Q: The target is Gp69 from Mycolicibacterium: MSDTRVCIYANEVAGPFTDRTARLTIVGQFSLPNVGSTALTMEYVLGQINNETPAGFVAPTRVALAEVHGGDGQLREGDMVQINHTQFMVTADNFAEWSGE

The starting minibinder is: DLYLGIEPVGGPGWPGVSDAQLERLAALLRRLEREDYASAEDRAWAKARATANFLNRNTDVFVLHDSQDDGSVLVSLFDDDTDEVLAVWRIPVQ

Computed backbone of the complex, before any changes:
Amino acid sequence: MSDTRVCIYANEVAGPFTDRTARLTIVGQFSLPNVGSTALTMEYVLGQINNETPAGFVAPTRVALAEVHGGDGQLREGDMVQINHTQFMVTADNFAEWSGE
Amino acid sequence: DLYLGIEPVGGPGWPGVSDAQLERLAALLRRLEREDYASAEDRAWAKARATANFLNRNTDVFVLHDSQDDGSVLVSLFDDDTDEVLAVWRIPVQ
């Protein structure tokens, strides 16, 4: 059993990213126990990073996000979270799996 | 060499990626090279994104991309089991 690998990308361009216009820089990587659901993992990651008091394992990522976004460094629309081989775009309301080819 | 404007940075070639998969990637990248872009930076991103998306979806290696200050994009291939970096490629601004 392998842990789930998570990679957080900050988008330096405001708004949703596309195949043509984005500037996604890696701002954090960490591992989580594998719980068998990528969508549940994404919900957990989003909640942990955007918490008012981020846990220790995401705190460095939150600092790096603040360097890109300013303010308190929460994920915003256009950022991306990659969980193993699956990429999720952060949207205005929540998130969406990005399935482009 | 099957790559259009992709530069090696470290590691051997494309570990975990078959010749047939590399031919498919090369064809995809050739199509992208023929499209219009607002900037060379946008072209580099499009190529990096297509590379990472193709490899993540079609191979057992997982692939990350990281936009650089100069507009180029690093594409890193990792072993799924060990998390070891197997290879790094750079998509230059061209």

A: Every structure and binding effect here is computed, not measured.

Q: Binder strand 2 rests L64 against target C7 and I26, while H65 touches target Y9 and L24 and hydrogen-bonds to Y9 and Q87. Loop residue G11 has no steady contact. Give me a call on G11S/L64Q/H65F: keep, cut, or indifferent?

A: Cut; predicted binding worsens greatly, so the starting design remains the parent. No reliable binding pose emerges. Making position 64 polar or enlarging the ring at 65 could be responsible.

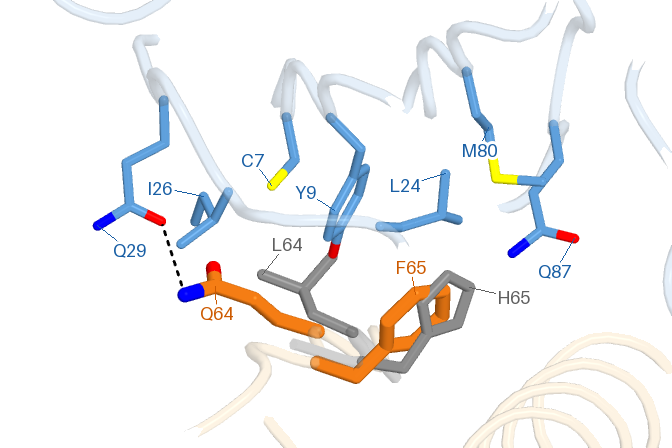
H65F and L64Q near target C7, Y9, I26 and Q87, with old side chains gray, new ones orange and target residues blue. Each close-up shows one of several predicted models, with close polar atoms joined by dashes; the text goes by what most predictions agree on, which may be fewer bonds.

Q: Binder D42, in helix 2, grazes target R20 and T21; S67, in strand 2, touches target R23 and hydrogen-bonds to L24's backbone. D42K/S67G would impair recognition. True?

A: True, predicted recognition is impaired. Glycine keeps only the backbone bond, and binder Y37 and W45 lose their packing against target R20. A floppier strand, or a lysine near that arginine, may be the cost.

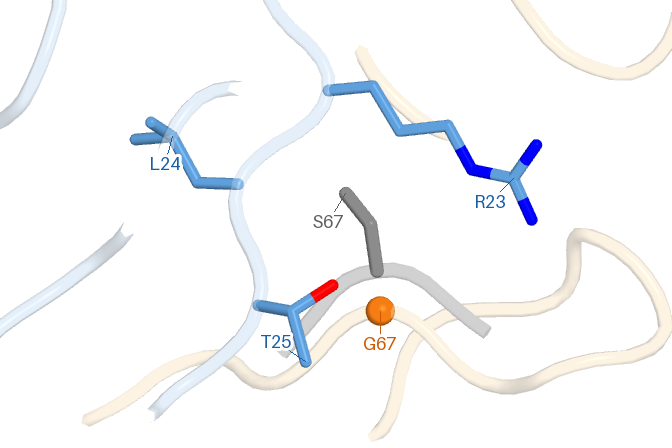
S67G beside target R23, L24 and T25.

Q: Binder R49, in helix 2, forms a salt bridge with target D19, touches W98 and hydrogen-bonds to Q87. Is R49T/L64I, which also changes the leucine against target C7 and I26, an upgrade?

A: No, it's a large predicted downgrade, with no dependable pose. Threonine probably cannot span arginine's reach, though isoleucine's branching may also matter.

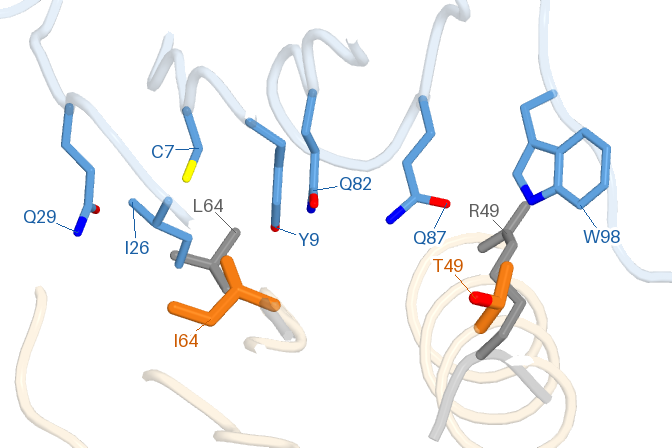
L64I and R49T with target C7, I26, Q87 and W98.

Q: H65M/D83Y replaces the histidine against target Y9 and a loop aspartate paired with target R5. Is this mutant worse at binding than the parent?

A: Yes, far worse in the prediction, and its placement is uncertain. Flexible methionine may be a poor stand-in for a flat, polar ring, but the aspartate's charge goes too.

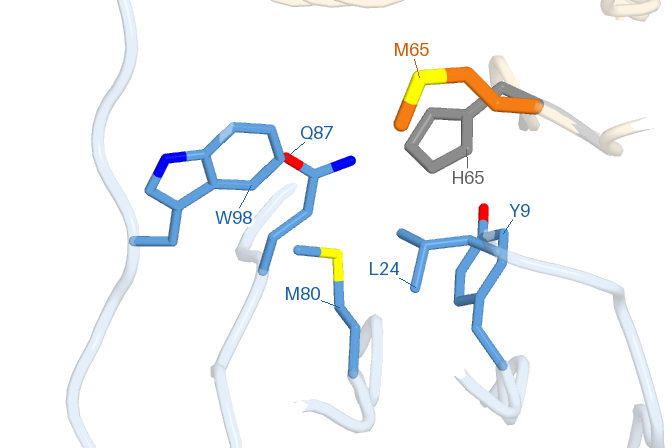
H65M among target Y9, L24, M80, Q87 and W98.

Q: Binder G13, in a loop, and T51, in helix 2, lack steady contacts, whereas H65 meets target Y9. With G13D/T51V/H65F as the only difference, would binding remain the same?

A: No, it is predicted to fall steeply, leaving no trustworthy pose. Phenylalanine now fails with different companions, which casts suspicion on H65F.

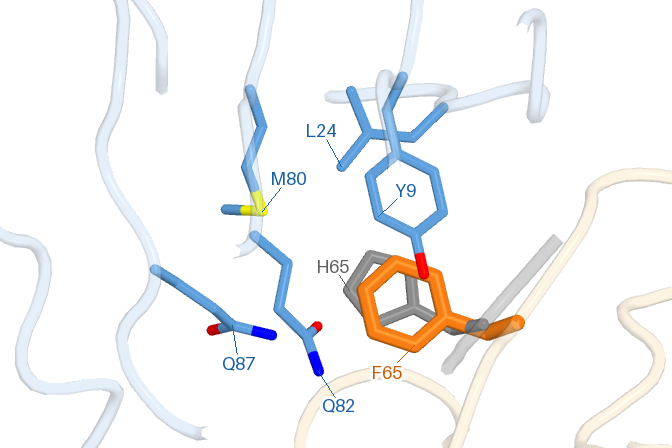
H65F with target Y9, L24, M80, Q82 and Q87.

Q: I need a binder at least as good as the parent. D60S/H65E changes a loop residue grazing target H85, plus that same histidine. Does it clear the bar?

A: No, predicted binding falls far short, without a settled pose. Placing a charge against target Y9 and L24 is plausibly costly.

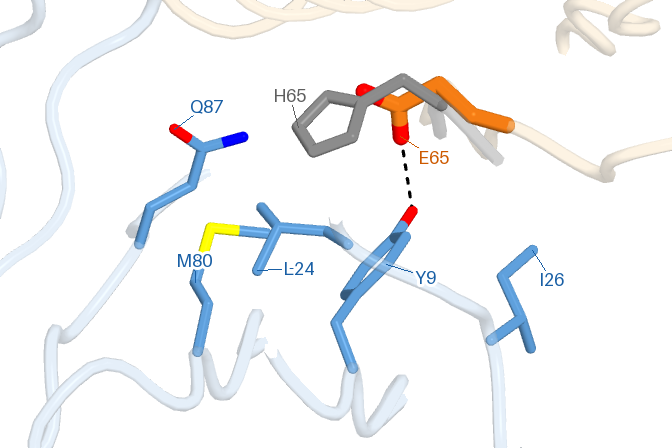
H65E near target Y9, L24, I26, M80 and Q87.

Q: In the binder's loops, Y37 leans on target R20 and V61 brushes target H85. S67 meets target R23 and L24. Your call on Y37F/V61A/S67E?

A: Cut; modelled binding worsens sharply, and no contacts can be assigned reliably. Glutamate may be too large for position 67 despite the nearby arginine, though its effect isn't isolated.

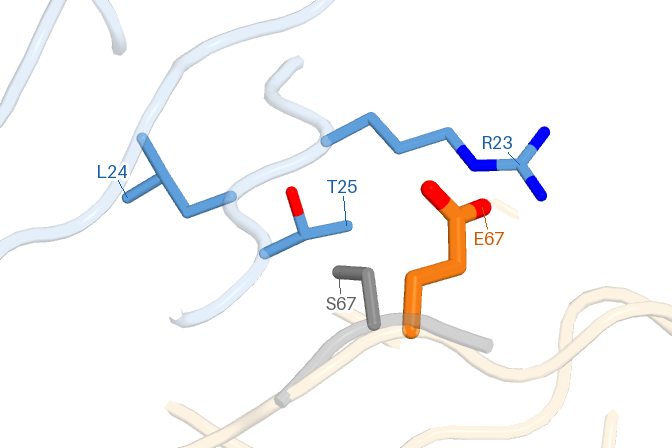
S67E laid onto the parent's pose, beside target R23, L24 and T25.

Q: Binder W45, in helix 2, covers target R20, T21, A22 and L24 and hydrogen-bonds to the T18 and D19 backbone. W45H/S67A, which also removes the serine hydroxyl by target L24, would impair recognition. True?

A: Not true; predicted recognition improves, and this becomes the parent. H45 lies against target R23, while A67 grazes target L24 and T25. Binder S39 gains a hydrogen bond to target R23, and R49 adds contacts with target F17 and D19's backbone, although H65 loses its bond to target Q87. The smaller ring may let this target loop settle differently, but either substitution could contribute.

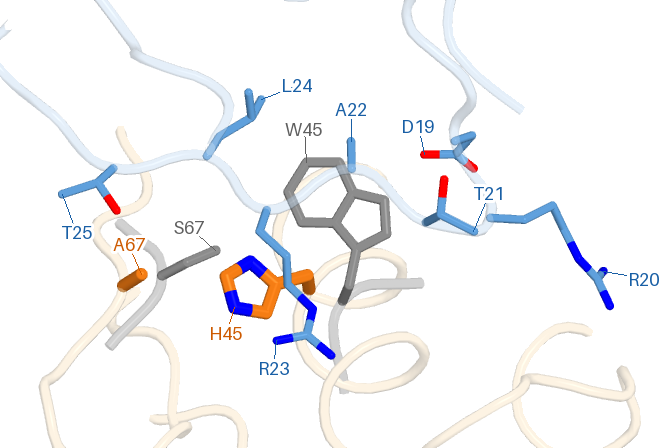
W45H and S67A along target D19 through T25.

Q: Binder G10, in strand 1, and E33, in helix 1, make no lasting contact; D83 pairs with target R5. Is G10A/E33Q/D83G an upgrade?

A: Yes, a predicted upgrade, and all three carry forward. A10 and Q33 stay off the interface, G83 only skims target R5, and binder N56 loses a hydrogen bond to target H85. The contacts don't explain the gain.

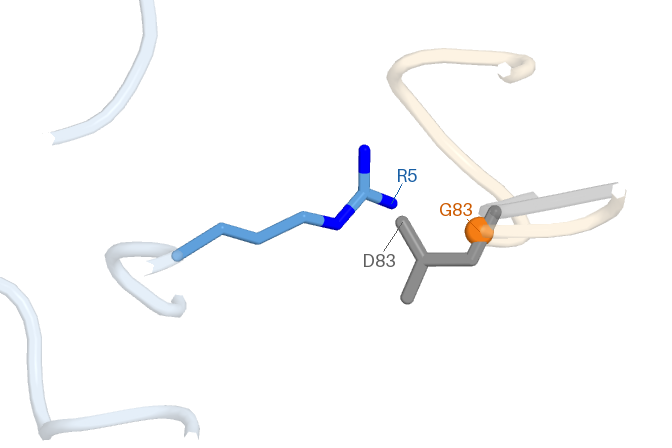
D83G beside target R5.

Q: Binder N56, in helix 2, hydrogen-bonds to target Q82 and H85; H65 and D66 lie against target Y9, L24 and I26. Is N56T/H65L/D66R worse?

A: Yes, predicted binding is much worse, with no convincing pose. Histidine's loss is again a suspect, alongside a shorter reach at 56 and a reversed charge at 66.

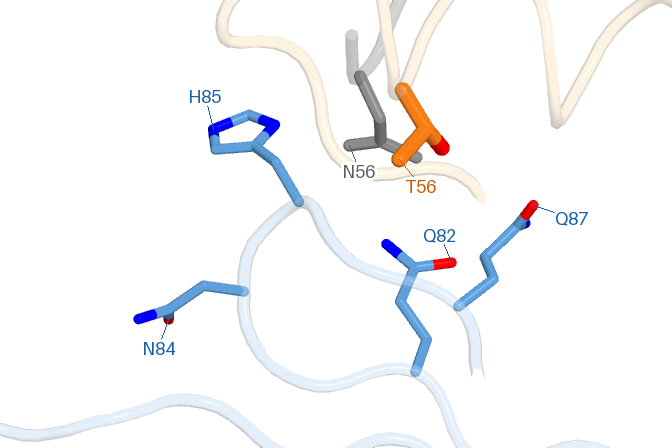
N56T near target Q82, N84, H85 and Q87.

Q: Binder R57, in helix 2, brushes target S99, and L64 still meets target C7 and I26. With only R57F/L64Q changed, would binding stay the same?

A: No, it is expected to drop greatly. F57 grazes target H85, while Q64 keeps leucine's contacts and adds a hydrogen bond to target Q29. That bond may not repay burying a polar amide, though R57F could also hurt.

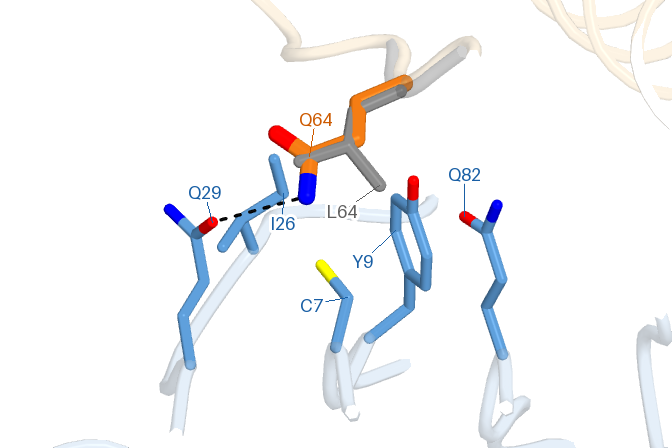
L64Q with target C7, Y9, I26, Q29 and Q82.

Q: Binder F62, in strand 2, touches target R5, Q82 and N84; S76, in strand 3, has no steady partner on the target. Does F62Y/S76R at least match the parent?

A: Yes, it surpasses it in predicted binding and becomes the parent. Y62 keeps target R5 and N84, and R76 makes no lasting contact. Binder N56 regains its bond to target H85, while L64 loses target I26. Tyrosine may suit these polar surroundings, but the credit can't be divided.

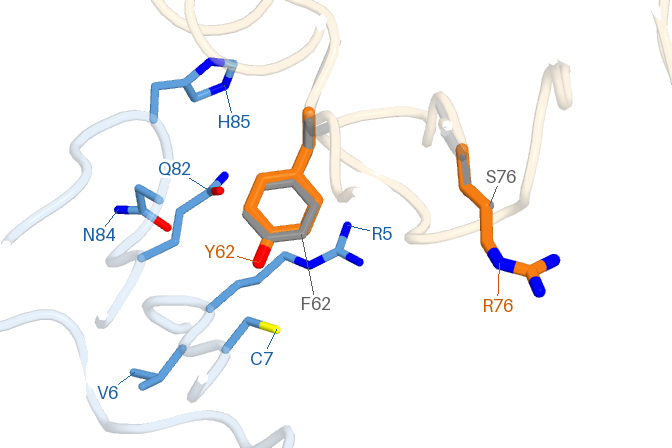
F62Y and S76R with target R5, Q82, N84 and H85.

Q: In binder helix 2, A52 has no stable contact and R57 skims target S99. Keep, cut, or indifferent on A52F/R57H?

A: Cut; computed binding worsens greatly. F52 presses against target M80, Q82 and Q87, and H57 grazes target H85, Q87 and W98. Binder N56 loses its bond to target Q82, and D80 its packing against target H85. The added bulk may displace better interactions.

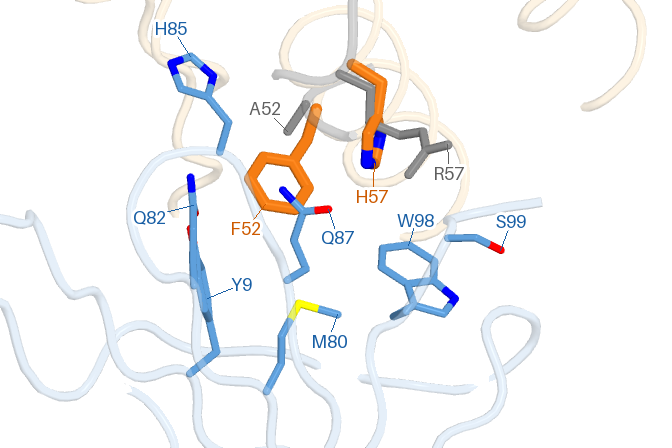
A52F and R57H near target M80, Q82, H85, Q87 and W98.

Q: Binder E41, in helix 2, brushes target R23. R49 now lies along target F17, A22, L24 and W98 and still pairs with D19. E41L/R49M would impair recognition. True?

A: Not true; predicted recognition stays about level, and the parent is retained. M49 preserves the packing without the salt bridge, and L41 rests on target R23. Binder S39 loses its bond to that arginine, while D80 gains a salt bridge with target R5. Length may matter more than charge at 49, unless the new contacts mask a loss.

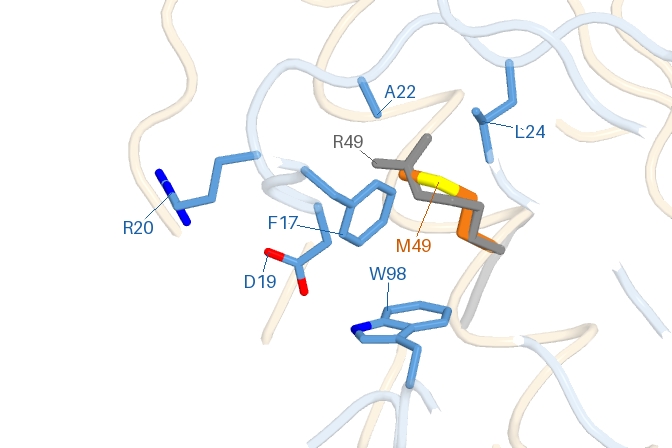
R49M among target F17, D19, A22, L24 and W98.

Q: Binder loop residue D36 bonds through its backbone to target R20, and H65 still touches target Y9 and L24. Is D36Y/H65V an upgrade?

A: No, it's a severe predicted downgrade, with no reliable placement. Valine generally suits strands, but probably cannot reproduce histidine's fit.

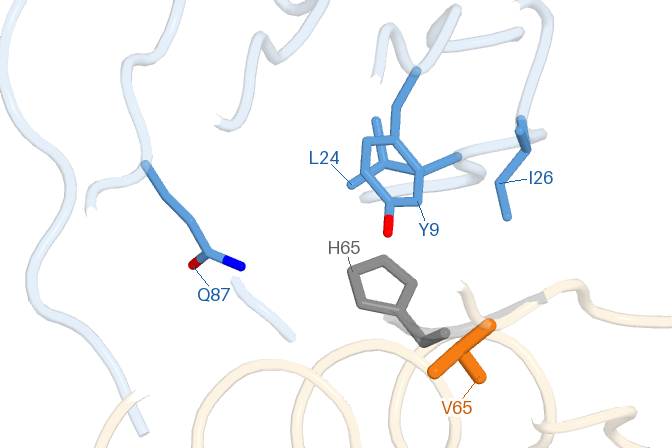
H65V beside target Y9, L24, I26 and Q87.

Q: Binder A52 has no steady contact, and L64 touches target C7. Is A52V/L64R worse than the parent?

A: Yes, far worse by prediction, and the pose is unresolved. Arginine likely suits this hydrophobic spot poorly, and valine is less favorable in a helix than alanine.

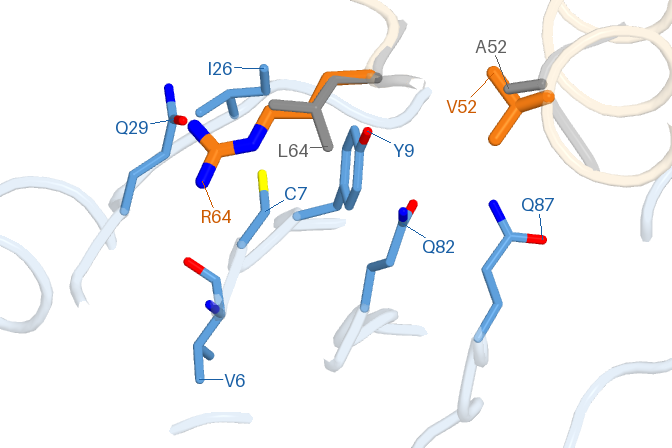
L64R and A52V laid onto the parent's pose, near target C7, I26, Q82 and Q87.

Q: Which design comes out best?

A: The one carrying G10A/E33Q/W45H/F62Y/S67A/S76R/D83G, predicted to bind far better than the start, with a confidently modelled interface: DLYLGIEPVAGPGWPGVSDAQLERLAALLRRLQREDYASAEDRAHAKARATANFLNRNTDVYVLHDAQDDGSVLVRLFDDDTGEVLAVWRIPVQ

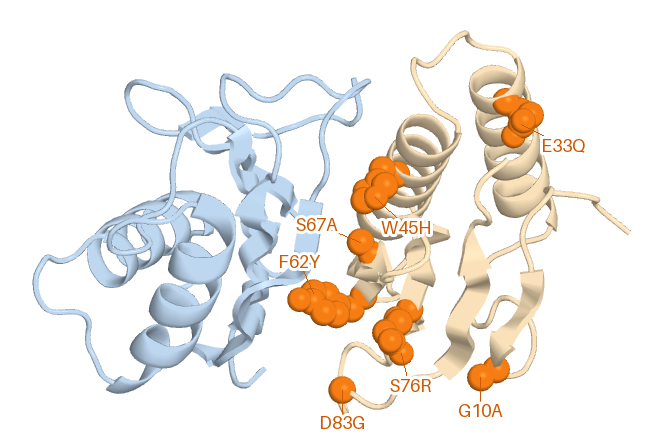
The final complex, with the target pale blue, the binder pale orange and side chains that differ from the start as orange spheres.

Q: What does this target want from a binder?

A: The predictions favor a binder strand with tyrosine at 62 against target R5 and N84, leucine at 64 against target C7, and histidine at 65 against target Y9 and L24. Backbone bonds from 63 and 65 hold it to target Q82 and Y9, and alanine or serine fits at 67.

On helix 2, they favor a long side chain at 49, arginine or methionine, across target F17, L24 and W98, and asparagine at 56 bonding to target Q82 and H85. Binder E35, D36 and Y37 engage target R20, while S39, D42 and H45 surround target R23.

They argue against replacing H65, putting polar or charged residues at 64, shortening 49, enlarging 52, or using glycine or glutamate at 67. Each preference is an inference, since every substitution comes with companions.